The starting design is an 80-residue minibinder against a coenzyme Q-binding COQ10 START domain-containing protein from Bacteria candidate phyla.

Target: MITVSAETFLSSSAEETWVALGRRSTYSLFPGVTPGAKATGPLQHALDLPIVERVEQTVTLSVSRAGRNGGRERRFALRGPLVSIAGRWRLEPNNDGVRLHVTLDYEIAPLLKEQAVNTLRSRSPLPIRTDAATILSRTVDEFFETRLVEHAAAYCDAVRVHLAGRRA

Starting design: GVKKAKKKLLKYLDKQVGKDDPYAKKFKKFFLELEFYNSKGEEVTEKELLEQEDPYKEAMDFFMEFQDPDFEKKKKKKKK

The two are predicted to dock like this:
């Protein structure tokens, strides 16, 4: 499991932000996600991780209806066969708006990680020692994490821009 | 020795994207930790590693292109 986070600042109220995070349309902004054939059905998800073939999958969205801490936290999940994402929004109101935090937990199928490790070995001009499995596994996680940090930041920014573009 | 040869090969990345590039730093740490065999199954020598300079440059480009979406832009800025 790879955990990444990002934050942004919104001029919107905490209440307006919390309501918006409950809408399904907010999750079509997730990096690589596009709507499916039905407005309330599964979504399509494409993910470019380093070293492996592009992931293309159908994901099921769930969004929590009630948050703990007086509506200052909202949870969601995008569940797919190759990659599943559990997300947590946290809102910190202040005088000028709200600081919005997202934490994303990526569960990546072992098959994809195995493909990445095999690619690292096969792309080496000289054979890598067979006892390097721990180094290769850790390195794949670090390469994946680097890309996923960028996705978390991009998602926060996309939500900020979307909310700034909406007029009450 | 071998560590010196690895560092010489890694200068290629420094020239392409600079020493402080976050993607290059992760790759360099990984590369320095690896141990390689030659075609006979023995520990690689400095000479044998450096003979693979061009294939290693290609491998480094491959990994950078997948990690850093701006790698080709960075690389093109350094060519005349």
């Amino acid at each position: 499991m790879i955990t990444v986070s990002a934050e942004t600042f919104l001029s919107s109220s905490a209440e307006e932000t919390w309501v918006a995070l409950g809408r399904r349309s907010t999750y079509s902004l997730f990096p690589g996600v596009t709507p499916g054939a039905k407005a309330t059905g599964p979504l399509q998800h494409a993910l470019d991780l380093p070293i492996v073939e592009r992931v293309e999958q159908t994901v099921t969205l769930s969004v929590s209806r009630a948050g703990r801490n007086g509506g200052r936290e909202r949870r969601f999940a995008l569940r797919g066969p190759l990659v599943s994402i559990a997300g947590r929004w946290r809102l910190e109101p202040n005088n000028d708006g709200v600081r919005l935090h997202v934490t994303l937990d990526y569960e990546i199928a072992p098959l994809l990680k195995e493909q990445a490790v095999n690619t690292l070995r096969s792309r080496s001009p000289l054979p890598i020692r067979t006892d390097a499995a721990t180094i290769l596994s850790r390195t794949v996680d670090e390469f994946f994490e680097t890309r996923l940090v960028e996705h978390a930041a991009a998602y926060c920014d996309a939500v900020r821009v979307h909310l700034a573009g909406r007029r009450a | 020795g071998v560590k010196k040869a690895k560092k010489k090969l890694l200068k290629y990345l420094d020239k392409q994207v600079g020493k402080d590039d976050p993607y290059a730093k992760k790759f360099k740490k990984f590369f320095l930790e690896l141990e390689f065999y030659n075609s006979k199954g023995e520990e690689v020598t400095e000479k044998e590693l450096l003979e693979q300079e061009d294939p290693y440059k290609e491998a480094m480009d491959f990994f950078m292109e997948f990690q850093d979406p701006d790698f080709e832009k960075k690389k093109k800025k350094k060519k005349k």

Binder helix 2 lies along the target helix running from I135 to E150. The following binder loop pairs backbone to backbone with target P127 and R129, while helix 3 covers target P50, I51 and much of T119 to L126. Every structure and binding outcome here is computed rather than measured.

## Mutant 1

E33R/Q52E/A59H/F63M is predicted to reduce binding sharply relative to the starting design. No reliable pose emerges, so explanations are tentative. Binder E33 forms a salt bridge with target R138, which arginine would probably repel, and F63M removes a ring from against target L120. The starting design remains the working design.

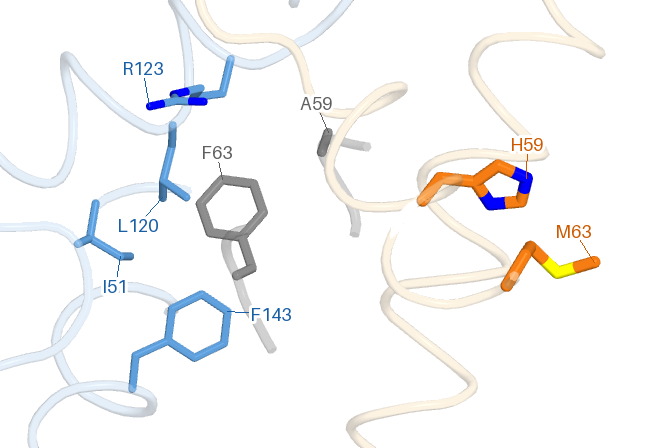
F63M and A59H laid onto the earlier pose near target I51, L120, R123 and F143, with old side chains gray, new ones orange and target residues blue. In every panel, a dashed line is a polar contact in that particular model; the text follows the consensus of the predictions, so the two can differ.

## Mutant 2

F62Y is neutral for predicted binding. Both rings rest on target T119 and R123, and the added hydroxyl finds no hydrogen-bond partner on the target. The working design keeps F62.

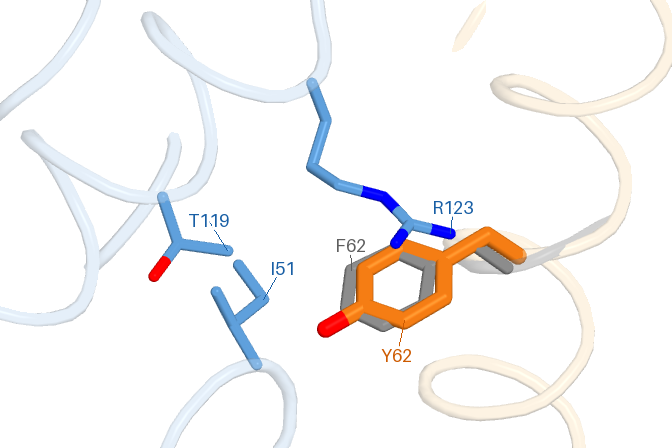
F62Y beside target I51, T119 and R123.

## Mutant 3

K26A/E35A/L49I/F63Q appears to impair modelled binding, and its placement is uncertain. Binder K26 and L49 only graze the target to begin with. Likelier costs are the salt bridge from E35 to target R129 and the nonpolar packing of F63 on target L120. Nothing is kept.

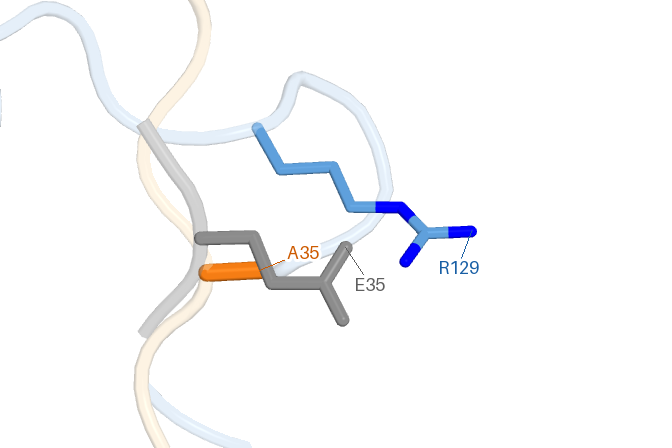
E35A beside target R129.

## Mutant 4

Predicted binding after F30M is far better than that of the working design. Methionine stays on target L136 and T139 but gives up I135. Binder P22 now meets target T146, and Y23 reaches target P50 and the R147 backbone, while F63 and Q67 leave target L120 and F143, respectively. The flexible side chain may let helix 2 settle more comfortably than a rigid ring allows. F30M joins the working design.

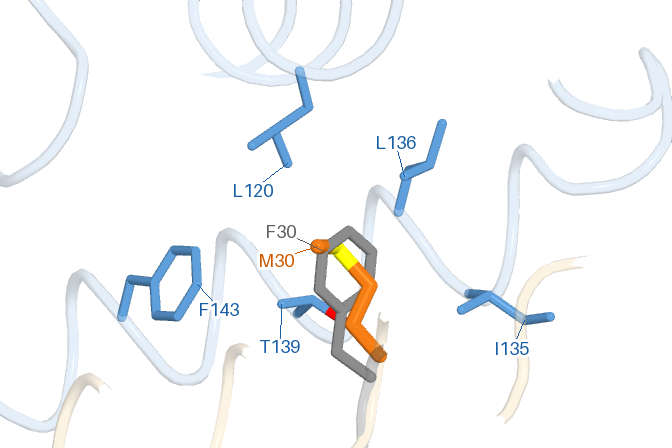
F30M among target L120, I135, L136, T139 and F143.

## Mutant 5

F66Q reduces predicted binding. Glutamine still touches target I51 and hydrogen-bonds to its backbone. However, binder P22 and Y23 lose the contacts they have just gained, so the local bond may not pay for the shift elsewhere. F66 stays.

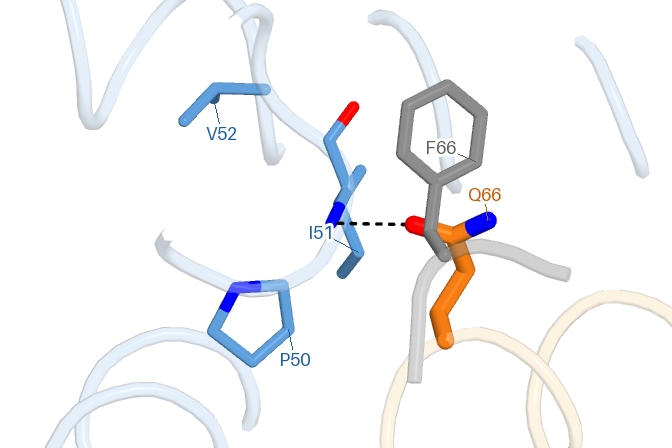
F66Q beside target P50, I51 and V52.

## Mutant 6

E33R/E35A is strongly unfavorable for predicted binding. Binder R33 still lies on target I135, but the salt bridge to target R138 is gone. A35 loses both the salt bridge and the backbone pairing with target R129. Acidic side chains seem to suit these target arginines, though the two costs cannot be separated. Both glutamates stay.

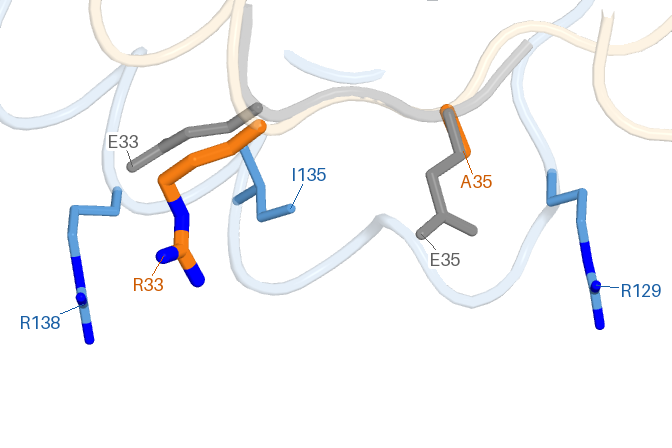
E35A and E33R beside target R129, I135 and R138.

## Mutant 7

K29S/E33P/V44A/F63A appears to impair modelled binding severely, leaving no trustworthy pose. It removes the side chains that form salt bridges from binder K29 to target E142 and from E33 to target R138, and trims those touching target L126 and F143. Proline may also distort helix 2. The working design is unchanged.

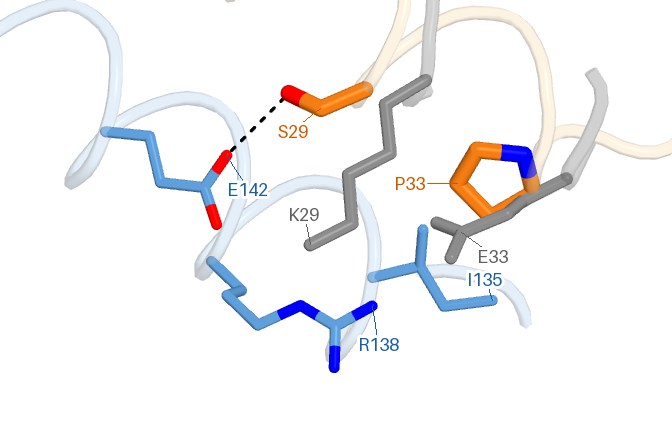
K29S and E33P near target I135, R138 and E142.

## Mutant 8

Binding after F27M/F66Y is computed to be far worse than that of the working design. Binder M27 only brushes target F143, which F27 packs against, while Y66 stays on target I51. F63 also moves off target F143, and Y23 loses target P50 and the R147 backbone. Poorer coverage of F143 may contribute, but neither change is tested alone or kept.

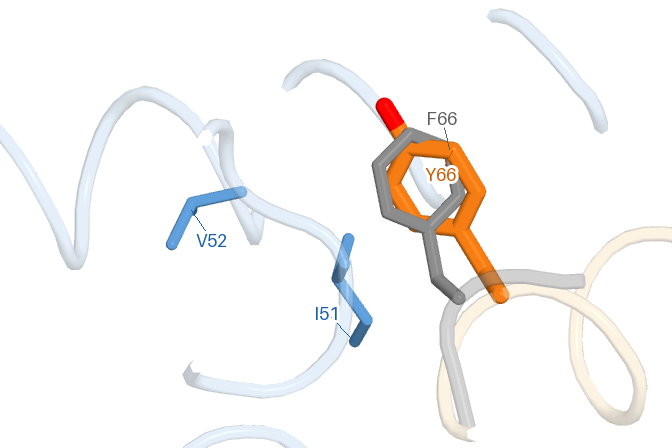
F66Y beside target I51 and V52.

## Mutant 9

E35Y/E48D/Y56I/A59S greatly reduces predicted binding, and the pose shifts. Binder Y35 trades the salt bridge and backbone pairing at target R129 for contacts with target S124, L126 and I128. I56 keeps target L126 but loses S124 and P125, and D48 has no lasting contact. S59 bonds to the target L126 backbone, but the new contacts apparently cannot replace the original loop pairing. The mutant is dropped.

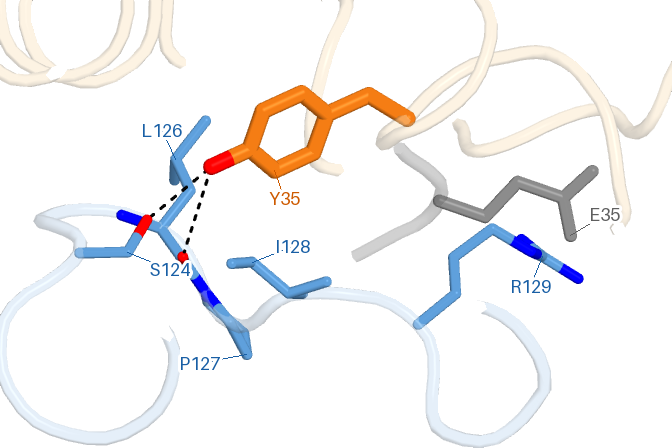
E35Y near target S124, L126, P127, I128 and R129.

## Mutant 10

Y37L/Y56F is favorable for predicted binding. Binder L37 retains the backbone pairing with target P127 and packs along P127, I128 and R129. F56 stays on target P125 and L126. The tyrosines' hydrogen bonds to target R129 and S124 disappear, suggesting that nonpolar fit matters more along this loop. Both changes enter the working design and share the credit.

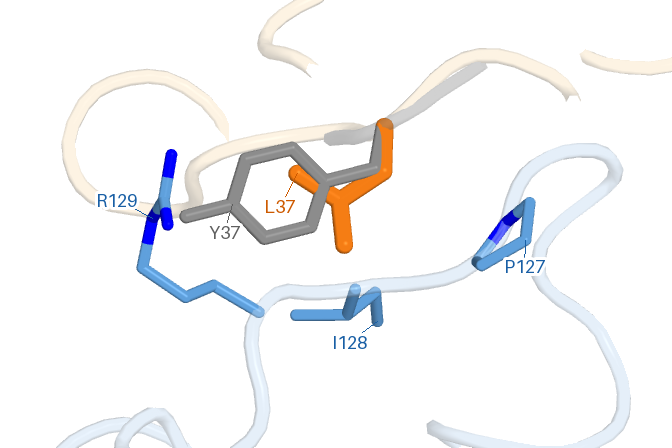
Y37L beside target P127, I128 and R129.

## Mutant 11

F27W/K29E/E33K/E43K appears to impair modelled binding heavily. Binder W27 packs on target F143, and K43 has no stable contact. E29 brings negative charge close to target E142, while K33 cannot form the salt bridge with target R138. These charge reversals on helix 2 are the likeliest cause, and nothing is carried forward.

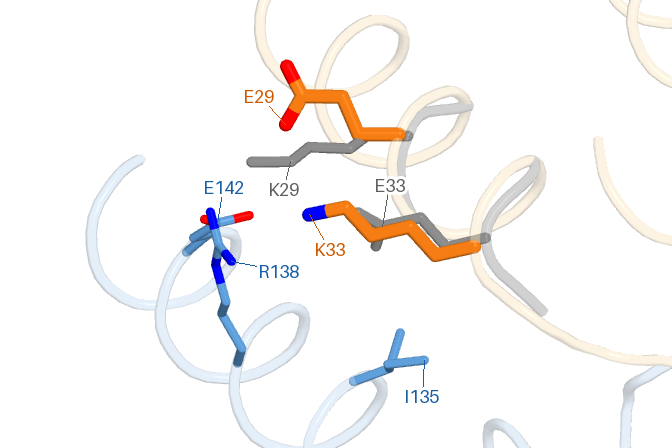
E33K and K29E near target I135, R138 and E142.

## Mutant 12

Predicted binding after M30W/F36L is far worse than that of the working design, with no dependable pose. Tryptophan may be too bulky against target L136 and T139, consistent with methionine outdoing phenylalanine there. Leucine may also cover target L126 and I128 less well than binder F36. Neither change is kept.

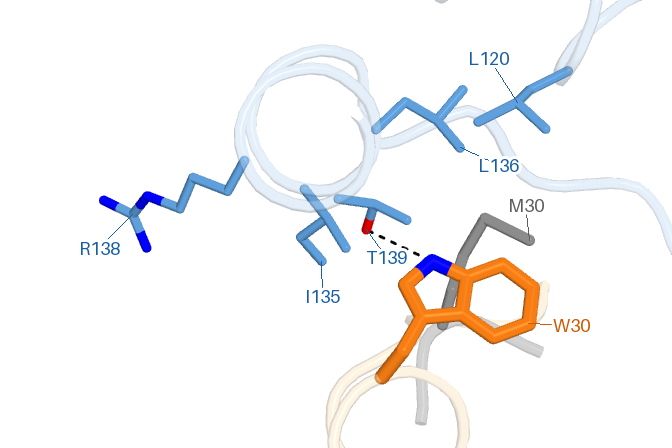
M30W among target L120, I135, L136, R138 and T139.

## Mutant 13

Q67N does essentially nothing to predicted binding. The shorter amide leaves target P50 but keeps its backbone hydrogen bond to target R147. Binder Y23 loses its packing on R147 and its bond to that residue's backbone, so those particular contacts seem dispensable. Q67 stays.

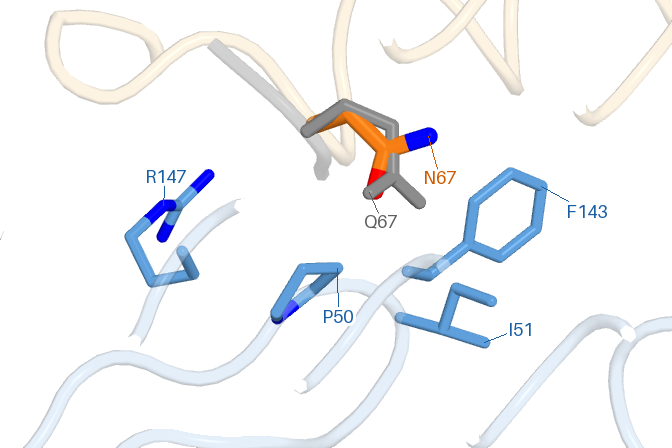
Q67N near target P50, I51, F143 and R147.

## Mutant 14

Y23D is unfavorable for predicted binding. The tyrosine lies across target T146 and R147 and hydrogen-bonds to R147, whereas aspartate only touches target F143. Binder P22 also leaves target T146. A short, charged side chain probably cannot cover this stretch of helix, and the working design keeps Y23.

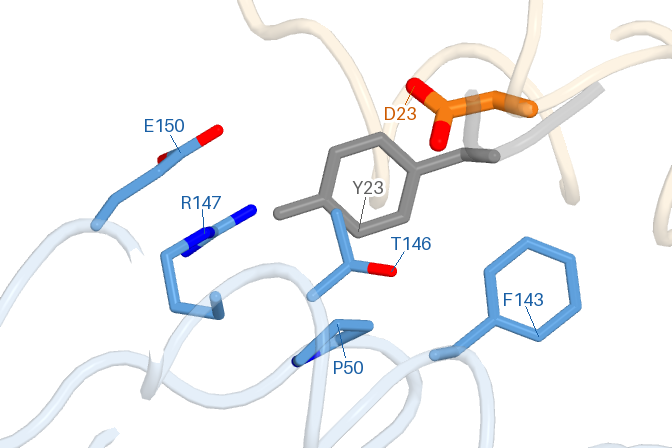
Y23D near target P50, F143, T146, R147 and E150.

## Mutant 15

F27R/F62Y/F63A/F66V appears to impair modelled binding drastically, and the binder cannot be placed reliably. F62Y alone is neutral, which points toward the other changes. They strip away the rings packing on target F143 and I51 and introduce a charge near F143. The mutant is set aside.

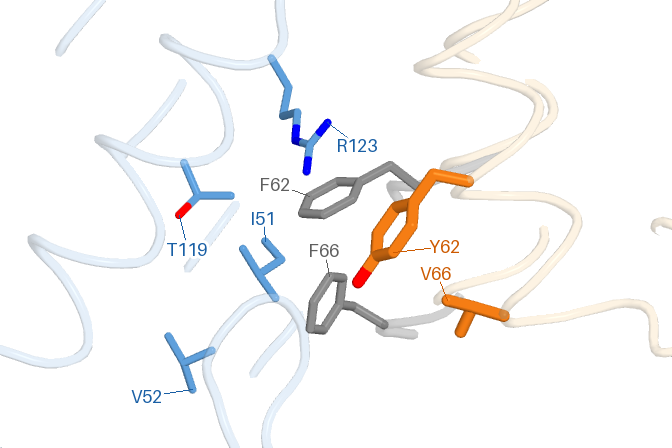
F66V and F62Y laid onto the earlier pose near target I51, V52, T119 and R123.

## Mutant 16

Binding after K26L/Q52M/F66K/Q67I is predicted to be better than that of the working design. Binder L26 stays on target E142 and F143 without lysine's hydrogen bond to T146, and M52 extends from target L126 onto P125. K66 packs on target I51 and pairs with its backbone, while I67 covers target I51 and F143. Binder M30 also reaches target L120. Broader nonpolar packing plausibly explains the gain, though no change is isolated. All four are adopted.

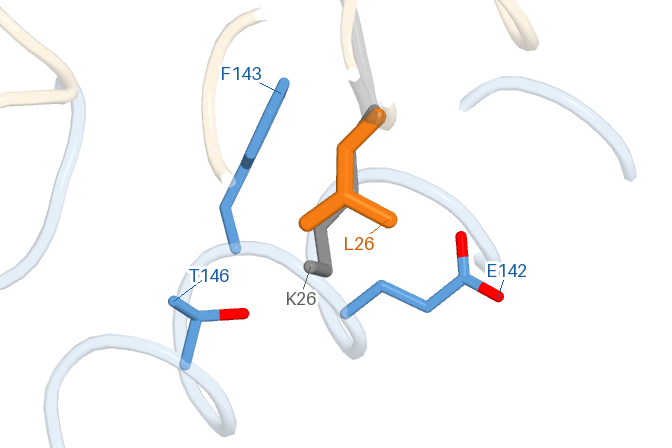
K26L beside target E142, F143 and T146.

## Mutant 17

L26Q/E35M/M52F/F63Q cuts predicted binding sharply and moves the pose. Binder Q26 keeps its packing and adds a hydrogen bond to target T146, but M35, F52 and Q63 all lose stable contact. That releases target R129 from E35, and target T119, L120 and R123 from F63, which probably outweighs the new bond. The working design is unchanged.

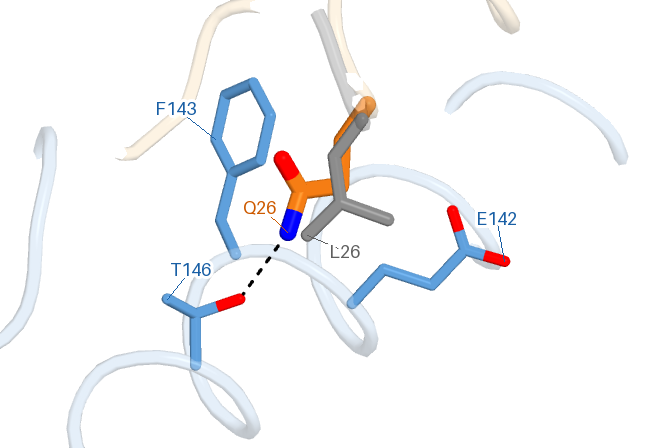
L26Q beside target E142, F143 and T146.

## What this target wants

The best design is mutant 16, carrying K26L/F30M/Y37L/Q52M/Y56F/F66K/Q67I. It has a confidently modelled interface and is predicted to bind far better than the starting design.

Final design: GVKKAKKKLLKYLDKQVGKDDPYAKLFKKMFLELEFLNSKGEEVTEKELLEMEDPFKEAMDFFMEKIDPDFEKKKKKKKK

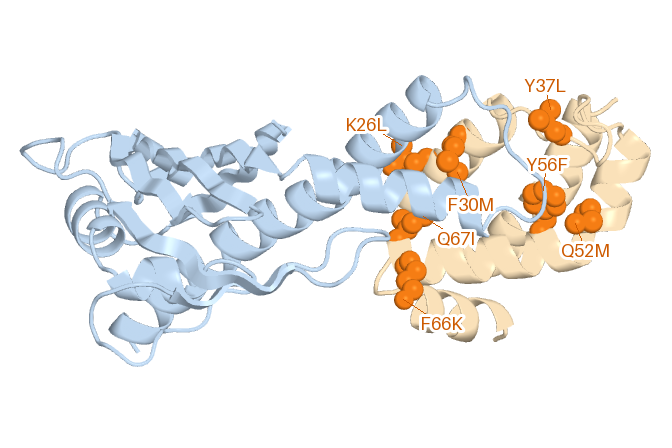
The whole final complex, with the target pale blue, the binder pale orange and side chains that differ from the start as orange spheres.

On binder helix 2, the predictions favor flexible, nonpolar M30 against target L120, L136 and T139, the only change that brings a gain on its own. They also favor aromatic Y23 over target T146. Binder E33 and E35 supply acidic partners for target R138 and R129, and backbone pairing at binder positions 35 and 37 holds the loop.

Nonpolar side chains are favored around these polar contacts: binder F36, L37, M52 and F56 along target P125 to R129, L26 and I67 on target F143, and F63 on target L120. Much of this evidence comes from combined changes. Binder position 62 tolerates tyrosine and position 67 asparagine, while K66 is supported only alongside its companion changes.

The predictions argue against aspartate at binder position 23, glutamine at 66 and probably large rings at 30. Every mutant that replaces binder E33, E35, F27 or F63 also fares worse, although none of those changes is tested alone. Extra side-chain hydrogen bonds appear to be a poor trade when they come with lost packing or salt bridges.